Substitutions in a minibinder against an iron-sulfur cluster assembly accessory protein

The target is an iron-sulfur cluster assembly accessory protein from Thermodesulfobacteriota.

Target sequence: MLEITVSAEVVKKFKSILSEENNEDAVFRIRETKVGGGCKSHMELRVGIDEREDPDEEQEIKVDGLPFVVSNEVIDSYGEKFSVAADENGMPAVKTPGRMPDCTRPSCSLGSA

Starting binder sequence: SRELREDTERLDLIFYKMMDEKAEEAKRGIFPKNEEEFLRLVFEALMRRYGPEPAKSEEMKRLRKKLFKRGMNYAMMVWRMVVQPLKEAQ

Predicted complex (target, then binder):
């Protein structure tokens, strides 16, 4: 159900960061963050190192041995599919490929969300 | 609760704007000496902008502690993934 795709570049960097973290409860959390752009703020997804919280309120998966968590609220709002790749600055950027443009494939059936 | 949600969103706004600014400074060749100094400067700036507001409850105090820790962990990631590589390339 929950699916997170992480670029090889980000996996390498995250493994390095996690190896220096002396906390067995450390995870990578995708969450909504409030960010300001010019005249107005908006919500976007960001990923950062964090700790496990309530297991009844979040889902955990392993990606290439790295633990990732996403809250049920975020899944409800953004779907179950996420991608993480480095942006031009080298920071991990989170995208929701499940919201891809549907201009190329007008499917008439319900896909998996 | 609304108070806790609003507090979280305000801290997010302050913090992530600061992190984007630090990434831009690094692109212009402006770096702290090391990770420890970077994290201290970030923490001090965050405390200056947000810390004077008193916590009304132990619950609020615990949330702020968690949010600051989360933010400082992100700052560490910014240093290691963005700032340090740019500094080493100089």
């Amino acid at each position: 159900m929950l699916e997170i795709t992480v670029s090889a570049e980000v996996v390498k960097k995250f493994k390095s960061i996690l190896s220096e973290e002396n906390n067995e409860d450390a995870v990578f959390r995708i969450r909504e963050t409030k960010v300001g752009g010019g005249c107005k703020s908006h919500m976007e997804l960001r990923v950062g190192i964090d700790e496990r919280e309530d297991p009844d309120e979040e889902q955990e998966i392993k990606v290439d041995g790295l633990p990732f968590v996403v809250s049920n609220e975020v899944i409800d709002s953004y779907g179950e599919k996420f991608s993480v790749a480095a942006d031009e600055n080298g920071m991990p950027a989170v995208k929701t490929p499940g919201r891809m443009p549907d201009c190329t494939r007008p499917s008439c059936s319900l896909g998996s969300a | 609760s609304r108070e806790l949600r609003e507090d979280t969103e305000r801290l997010d706004l302050i913090f992530y704007k600061m992190m984007d600014e630090k990434a831009e400074e690094a692109k212009r060749g402006i770096f702290p000496k090391n990770e420890e100094e970077f994290l201290r400067l970030v923490f001090e700036a965050l405390m200056r902008r947000y810390g004077p507001e008193p916590a009304k409850s132990e619950e609020m105090k615990r949330l702020r502690k968690k949010l600051f820790k989360r933010g400082m962990n992100y700052a560490m990631m910014v240093w290691r993934m963005v700032v340090q590589p740019l500094k080493e390339a100089q």

Every structure and outcome here comes from a computed prediction, and none from a laboratory measurement.

Design 1. Q: With the starting binder as the baseline, is changing its lysine 66 to isoleucine likely to strengthen binding? A: No, the predicted effect is neutral, and the baseline stays. Lys66, on the binder's third helix, forms a salt bridge with target Glu53, which isoleucine only grazes. The bridge seems to add little, as often happens when water competes for both charges.

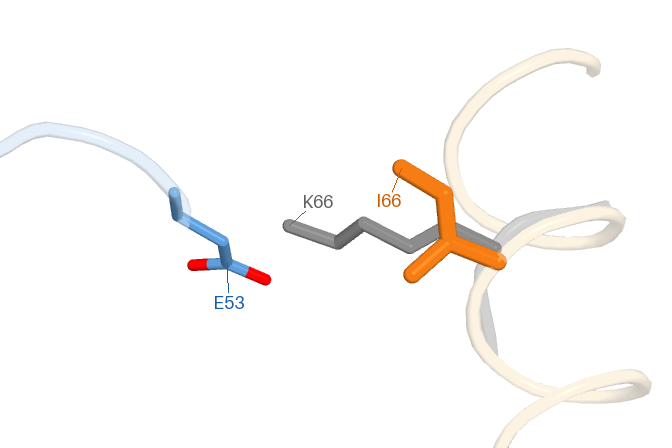
Lysine 66 to isoleucine, with the old side chain in gray, the new one in orange and target Glu53 in blue. The close-ups each come from a single predicted structure, whose polar contacts are dashed; a bond that most other predictions lack is treated as absent in the text.

Design 2. Q: Judge the aspartate 12 to leucine variant: does predicted binding drop? A: Yes, it drops, so Asp12 stays. This first-helix residue pairs with target Arg31 and rests against target Lys34, whereas leucine merely brushes the arginine. Binder Tyr16 also loses its hydrogen bond to that arginine, and binder Leu13 its contact with target Val35. The cost may come from loosening this whole patch.

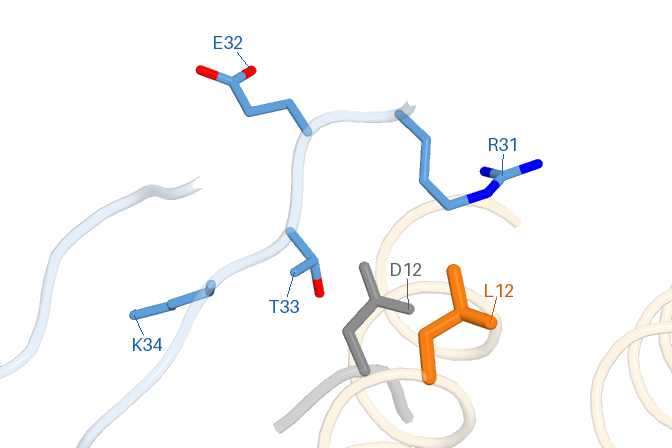
Aspartate 12 to leucine, beside target Arg31, Glu32, Thr33 and Lys34.

Design 3. Q: Where does the tyrosine 74 to leucine variant land relative to the baseline? A: On par in the prediction, and it is not kept. The smaller side chain gives up most of this third-helix position's contact with target Met91. Elsewhere, polar links to target Arg31 and Arg46 disappear, while binder Leu13 reaches target Gly36. The contacts do not make clear why these losses are tolerated.

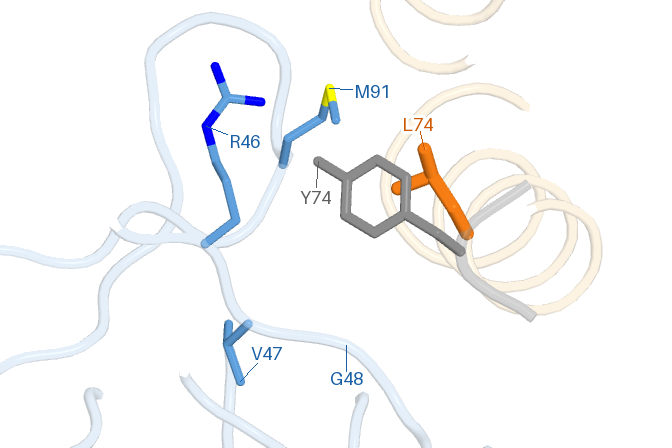
Tyrosine 74 to leucine, with target Arg46, Val47, Gly48 and Met91.

Design 4. Q: Following valine 82 to asparagine, how does the binder compare with the baseline? A: It is predicted to bind far worse, and valine stays. Val82, on the third helix, lies against target Asn89, Gly90 and Met91, but asparagine retains only the methionine. A polar amide is costly to pull out of water without a hydrogen-bond partner, which probably compounds the lost packing.

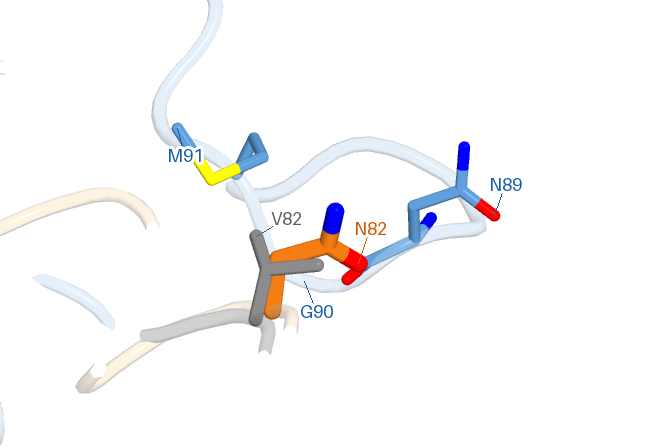
Valine 82 to asparagine, beside target Asn89, Gly90 and Met91.

Design 5. Q: Would lysine 69 to tyrosine help or hurt the modelled interaction? A: Neither, really, so the baseline stands. Binder Lys69, on the third helix, makes a salt bridge to target Glu51. Tyrosine instead leans on that glutamate and hydrogen-bonds to target Glu21 and Asn23, with some shifts in packing elsewhere. One set of contacts appears to be worth about as much as the other.

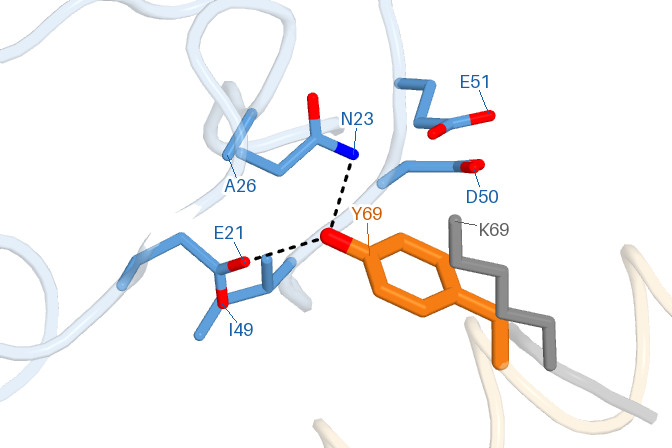
Lysine 69 to tyrosine, among target residues including Glu21, Asn23 and Glu51.

Design 6. Q: Is asparagine 73 to glycine expected to enhance or reduce affinity? A: It is expected to enhance it, and this design becomes the baseline. Asn73, on the third helix, sits against target Ile49, which glycine hardly reaches, and binder Leu13 gains contact with target Gly36. Glycine usually destabilizes a helix, so perhaps removing a polar group from a hydrophobic surface outweighs that penalty.

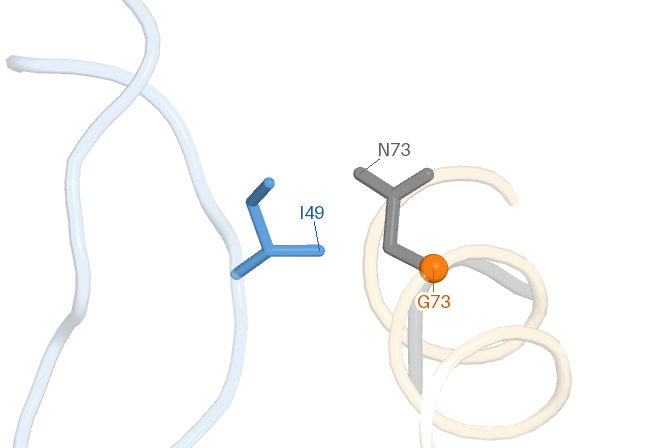
Asparagine 73 to glycine, next to target Ile49.

Design 7. Q: Is arginine 80 to glutamate likely to strengthen binding? A: No, it is predicted to weaken it, and Arg80 stays. This third-helix arginine forms a salt bridge with target Glu20, so the substitution puts two negative charges close together. New hydrogen bonds to target Lys13 and Ser16, and contact with target Ile17, apparently cannot repay the switch from attraction to repulsion.

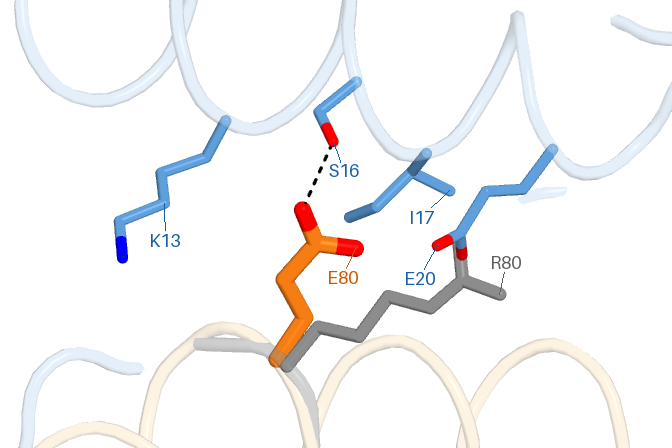
Arginine 80 to glutamate, with target Lys13, Ser16, Ile17 and Glu20.

Design 8. Q: Consider tyrosine 16 to asparagine: does predicted binding drop? A: No, it climbs, and Asn16 joins Gly73 in the baseline. On the first helix, Tyr16 rests against target Thr33 and Arg46. Asparagine hydrogen-bonds to both and to the backbone of target Lys34, while touching target Val35. Binder Asp12 gains a hydrogen bond to target Thr33, and binder Tyr74 meets target Arg46, though binder Leu13 leaves target Gly36. A short amide that both donates and accepts hydrogen bonds seems to suit these strands better than a bulky ring.

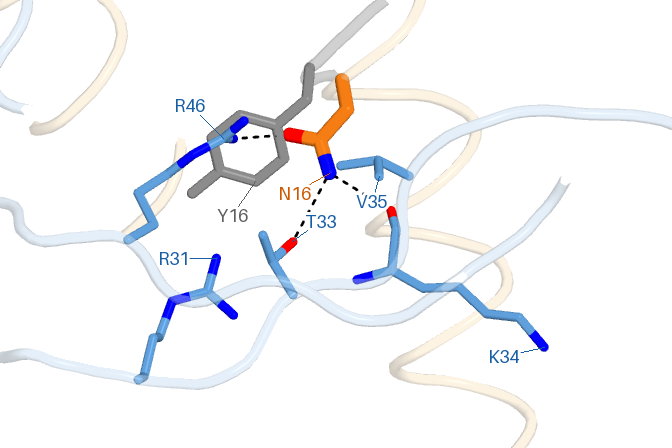
Tyrosine 16 to asparagine, with target Arg31, Thr33, Lys34, Val35 and Arg46.

Design 9. Q: Where does tyrosine 74 to glutamate land relative to the baseline? A: Level with it in predicted binding, so Tyr74 remains. The ring's packing against target Arg46 and Met91 gives way to a salt bridge with target Arg31. With both charged and nonpolar partners within reach, this position can apparently exchange one kind of contact for another.

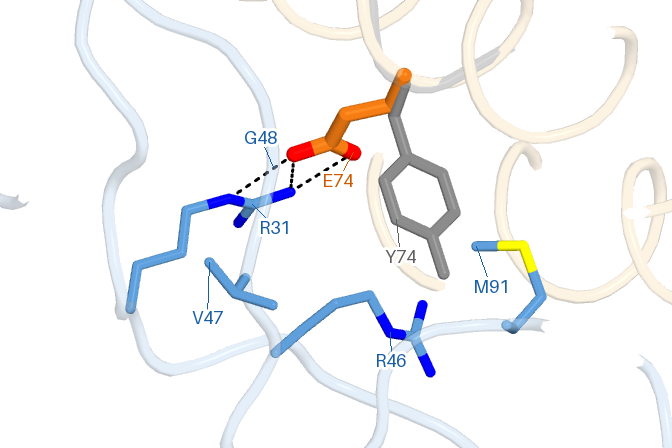
Tyrosine 74 to glutamate, among target residues including Arg31, Arg46 and Met91.

Design 10. Q: After methionine 77 to phenylalanine, how does binding compare with the baseline? A: It is computed to be far worse, and Met77 stays. From the third helix, methionine fits against target Phe14, Gly48 and Ile49. Phenylalanine keeps these and adds target Ile17, Phe28, Val47 and Pro92, so lost contacts cannot explain the result. The rigid ring may crowd a site that a flexible chain fills comfortably.

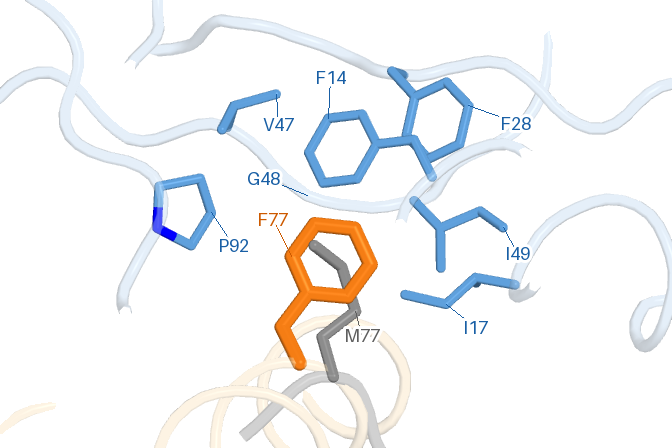
Methionine 77 to phenylalanine, with target Phe14, Ile17, Phe28, Val47, Gly48, Ile49 and Pro92.

Design 11. Q: Would asparagine 16 to tyrosine, together with methionine 77 to leucine, help or hurt? A: The pair is predicted to hurt binding greatly, and neither is kept. Restoring Tyr16 removes the asparagine's hydrogen bonds, although binder Asp20 regains a salt bridge to target Arg46. Leu77 keeps target Gly48 and reaches Ile17, but loses Phe14 and Ile49. Design 8 suggests that the reversal at position 16 contributes, while the leucine's share is not isolated.

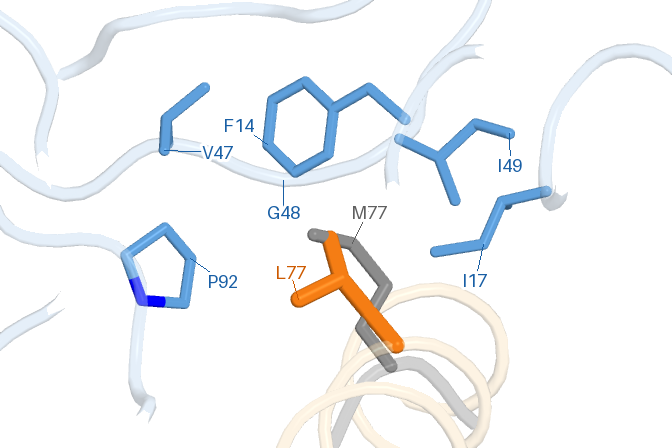
Methionine 77 to leucine, among target residues including Phe14, Ile17, Gly48 and Ile49.

Design 12. Q: Is lysine 66 to arginine expected to raise or lower affinity? A: It is expected to do neither, and Lys66 stays. Arginine preserves the positive charge and the salt bridge to target Glu53, with less packing against it. Since isoleucine is also tolerated here, the position seems to have little influence.

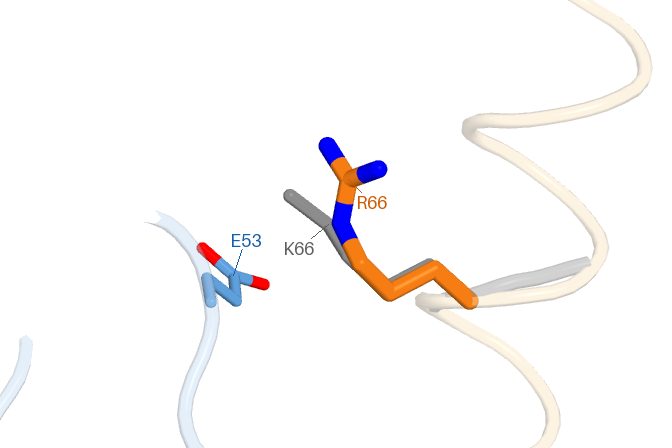
Lysine 66 to arginine, next to target Glu53.

Design 13. Q: Is aspartate 12 to phenylalanine likely to strengthen binding? A: No, the prediction is neutral, and the baseline is unchanged. Binder Asp12 now has a salt bridge to target Arg31 and hydrogen bonds to target Thr33 and the Lys34 backbone. Phenylalanine loses these bonds but still lies against the threonine and lysine. Its ring may compensate, or the bonds may be dispensable in this baseline.

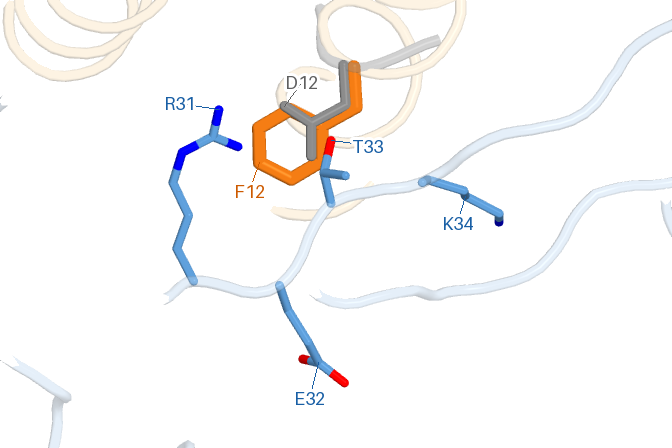
Aspartate 12 to phenylalanine, beside target Arg31, Glu32, Thr33 and Lys34.

Design 14. Q: Judge aspartate 12 to leucine on the current baseline: does predicted binding drop? A: No, it holds steady, and Asp12 is retained. Leucine gives up the polar bonds and only skims target Thr33 and Lys34, while binder Asn16 adds packing against target Arg46. The same substitution is harmful in design 2, before Gly73 and Asn16 are present. Plausibly Asn16 now secures this target strand, leaving less to depend on position 12.

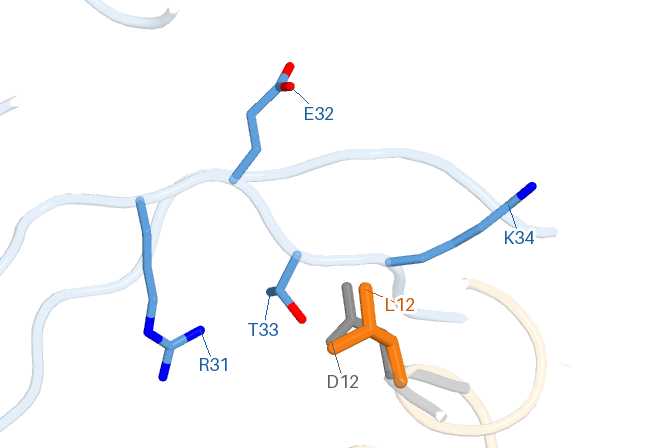
Aspartate 12 to leucine, with target Arg31 through Lys34.

Design 15. Q: Where does methionine 81 to histidine land relative to the baseline? A: Below it in predicted binding, so Met81 stays. This third-helix methionine nestles against target Lys13, Phe14, Ile17 and Pro92. Histidine trades target Ile17 for Met91, and binder Arg80 gains a backbone hydrogen bond with target Lys13. The polar ring is probably a poorer match for this largely hydrophobic surface.

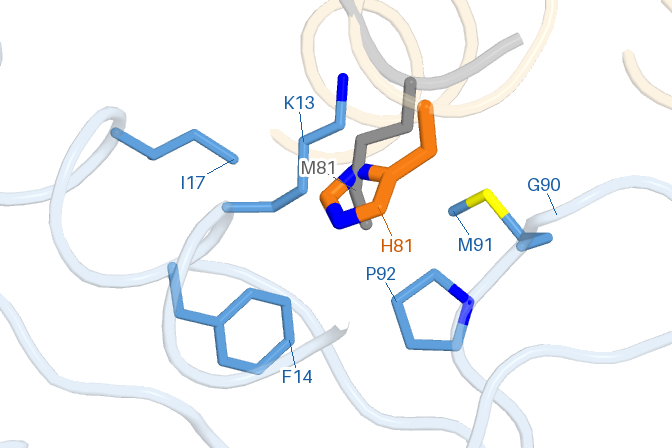
Methionine 81 to histidine, with target Lys13, Phe14, Ile17, Gly90, Met91 and Pro92.

Design 16. Q: Following methionine 77 to leucine and methionine 81 to phenylalanine, how does the binder compare with the baseline? A: It is predicted to bind comparably, and both methionines stay. Leu77 holds target Phe14 and Gly48 but loses Ile49. Phe81 exchanges target Ile17 for Gly90 and Met91, while binder Arg80 picks up that isoleucine. Keeping both positions hydrophobic may be what makes the pair acceptable, though their separate effects are unknown.

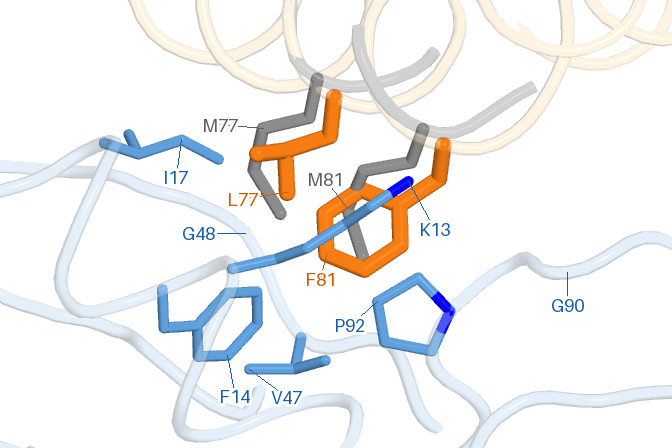
Methionine 81 to phenylalanine and methionine 77 to leucine, among target residues including Lys13, Phe14, Ile17, Gly48 and Pro92.

Design 17. Q: Would aspartate 12 to asparagine help or hurt the modelled interaction? A: Neither, and the baseline stands. The neutral amide keeps a hydrogen bond to target Thr33 but loses the salt bridge to target Arg31 and the contacts with Lys34. Together with designs 13 and 14, this suggests that the baseline no longer needs a negative charge here.

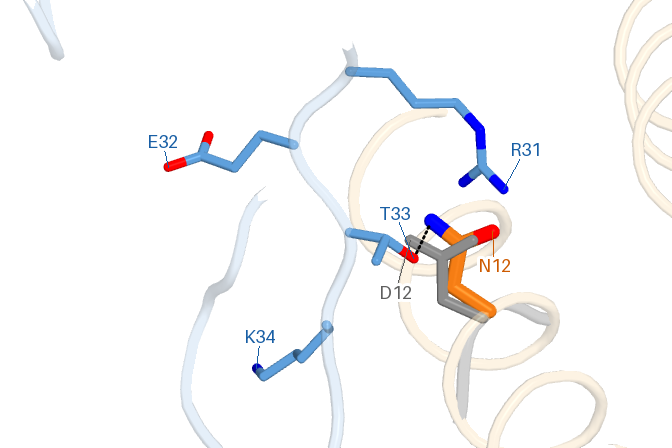
Aspartate 12 to asparagine, beside target Arg31, Glu32, Thr33 and Lys34.

Design 18. Q: Is arginine 70 to tyrosine expected to enhance or reduce affinity? A: Neither is expected, so Arg70 stays. On the third helix, it forms salt bridges with target Asp50 and Glu53, but also lies near the positive target Arg29 and Arg31. Tyrosine rests against target Arg31, Gly48 and Asp50 and hydrogen-bonds to the glycine's backbone. Less repulsion and a new hydrogen bond plausibly offset the lost bridges.

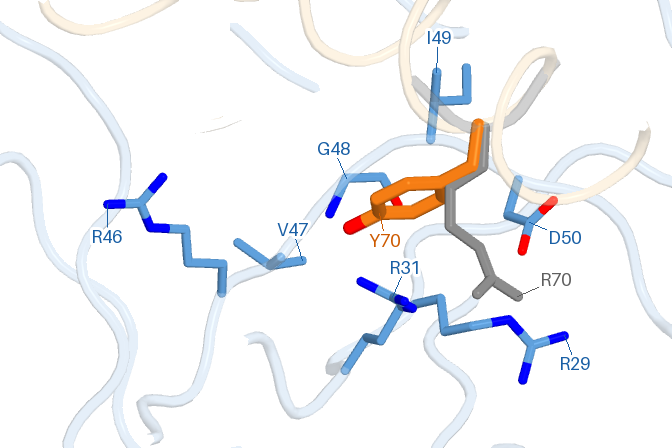
Arginine 70 to tyrosine, among target residues including Arg29, Arg31, Gly48 and Asp50.

Design 19. Q: Are leucine 11 to phenylalanine and alanine 23 to isoleucine together likely to strengthen binding? A: Yes, they are predicted to, and both first-helix substitutions enter the baseline. Position 11 makes no lasting target contact before or after. Ile23 reaches target Asn89, where alanine has no consistent partner, and binder Arg70 loses its packing against target Asp50 but keeps the salt bridge. The gain could reflect the new contact, better packing within the binder, or both, so neither substitution can be credited alone.

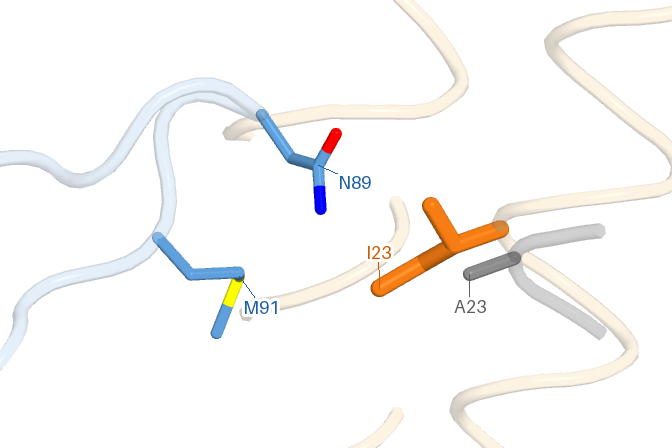
Alanine 23 to isoleucine, with target Asn89 and Met91.

Design 19 is the best overall, with predicted binding far better than that of the starting binder. It carries Phe11, Asn16, Ile23 and Gly73.

Final binder sequence: SRELREDTERFDLIFNKMMDEKIEEAKRGIFPKNEEEFLRLVFEALMRRYGPEPAKSEEMKRLRKKLFKRGMGYAMMVWRMVVQPLKEAQ

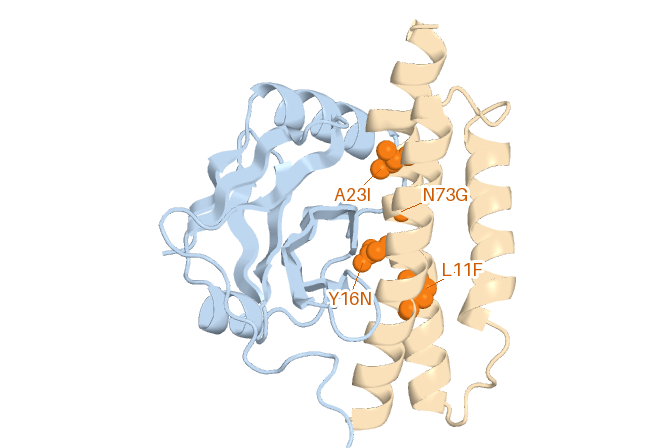
The whole final complex, with the target in pale blue, the binder in pale orange and the side chains that differ from the start as orange spheres.

What does this target want from a binder? The predictions favor hydrophobic side chains at binder positions 77, 81 and 82, facing the surface around target Phe14, Ile17, Ile49, Met91 and Pro92. Met77, Met81 and Val82 serve well, and Leu77 paired with Phe81 is comparable. Nearby, they prefer glycine to asparagine at binder position 73, and positive Arg80 opposite target Glu20.

On the first helix, they favor a small hydrogen-bonding side chain, Asn16, against target Thr33, Lys34 and Arg46, along with binder Phe11 and Ile23 as a pair. Binder position 12 accepts varied side chains once Asn16 and Gly73 are present, and positions 66, 69, 70 and 74 tolerate the alternatives tried without gaining from them.

The predictions argue most strongly against phenylalanine at binder position 77, asparagine at 82, and Tyr16 combined with Leu77, and also against histidine at 81 and glutamate at 80. They appear to reward side chains that match the local shape, polarity and charge, more than those that simply touch more of the target.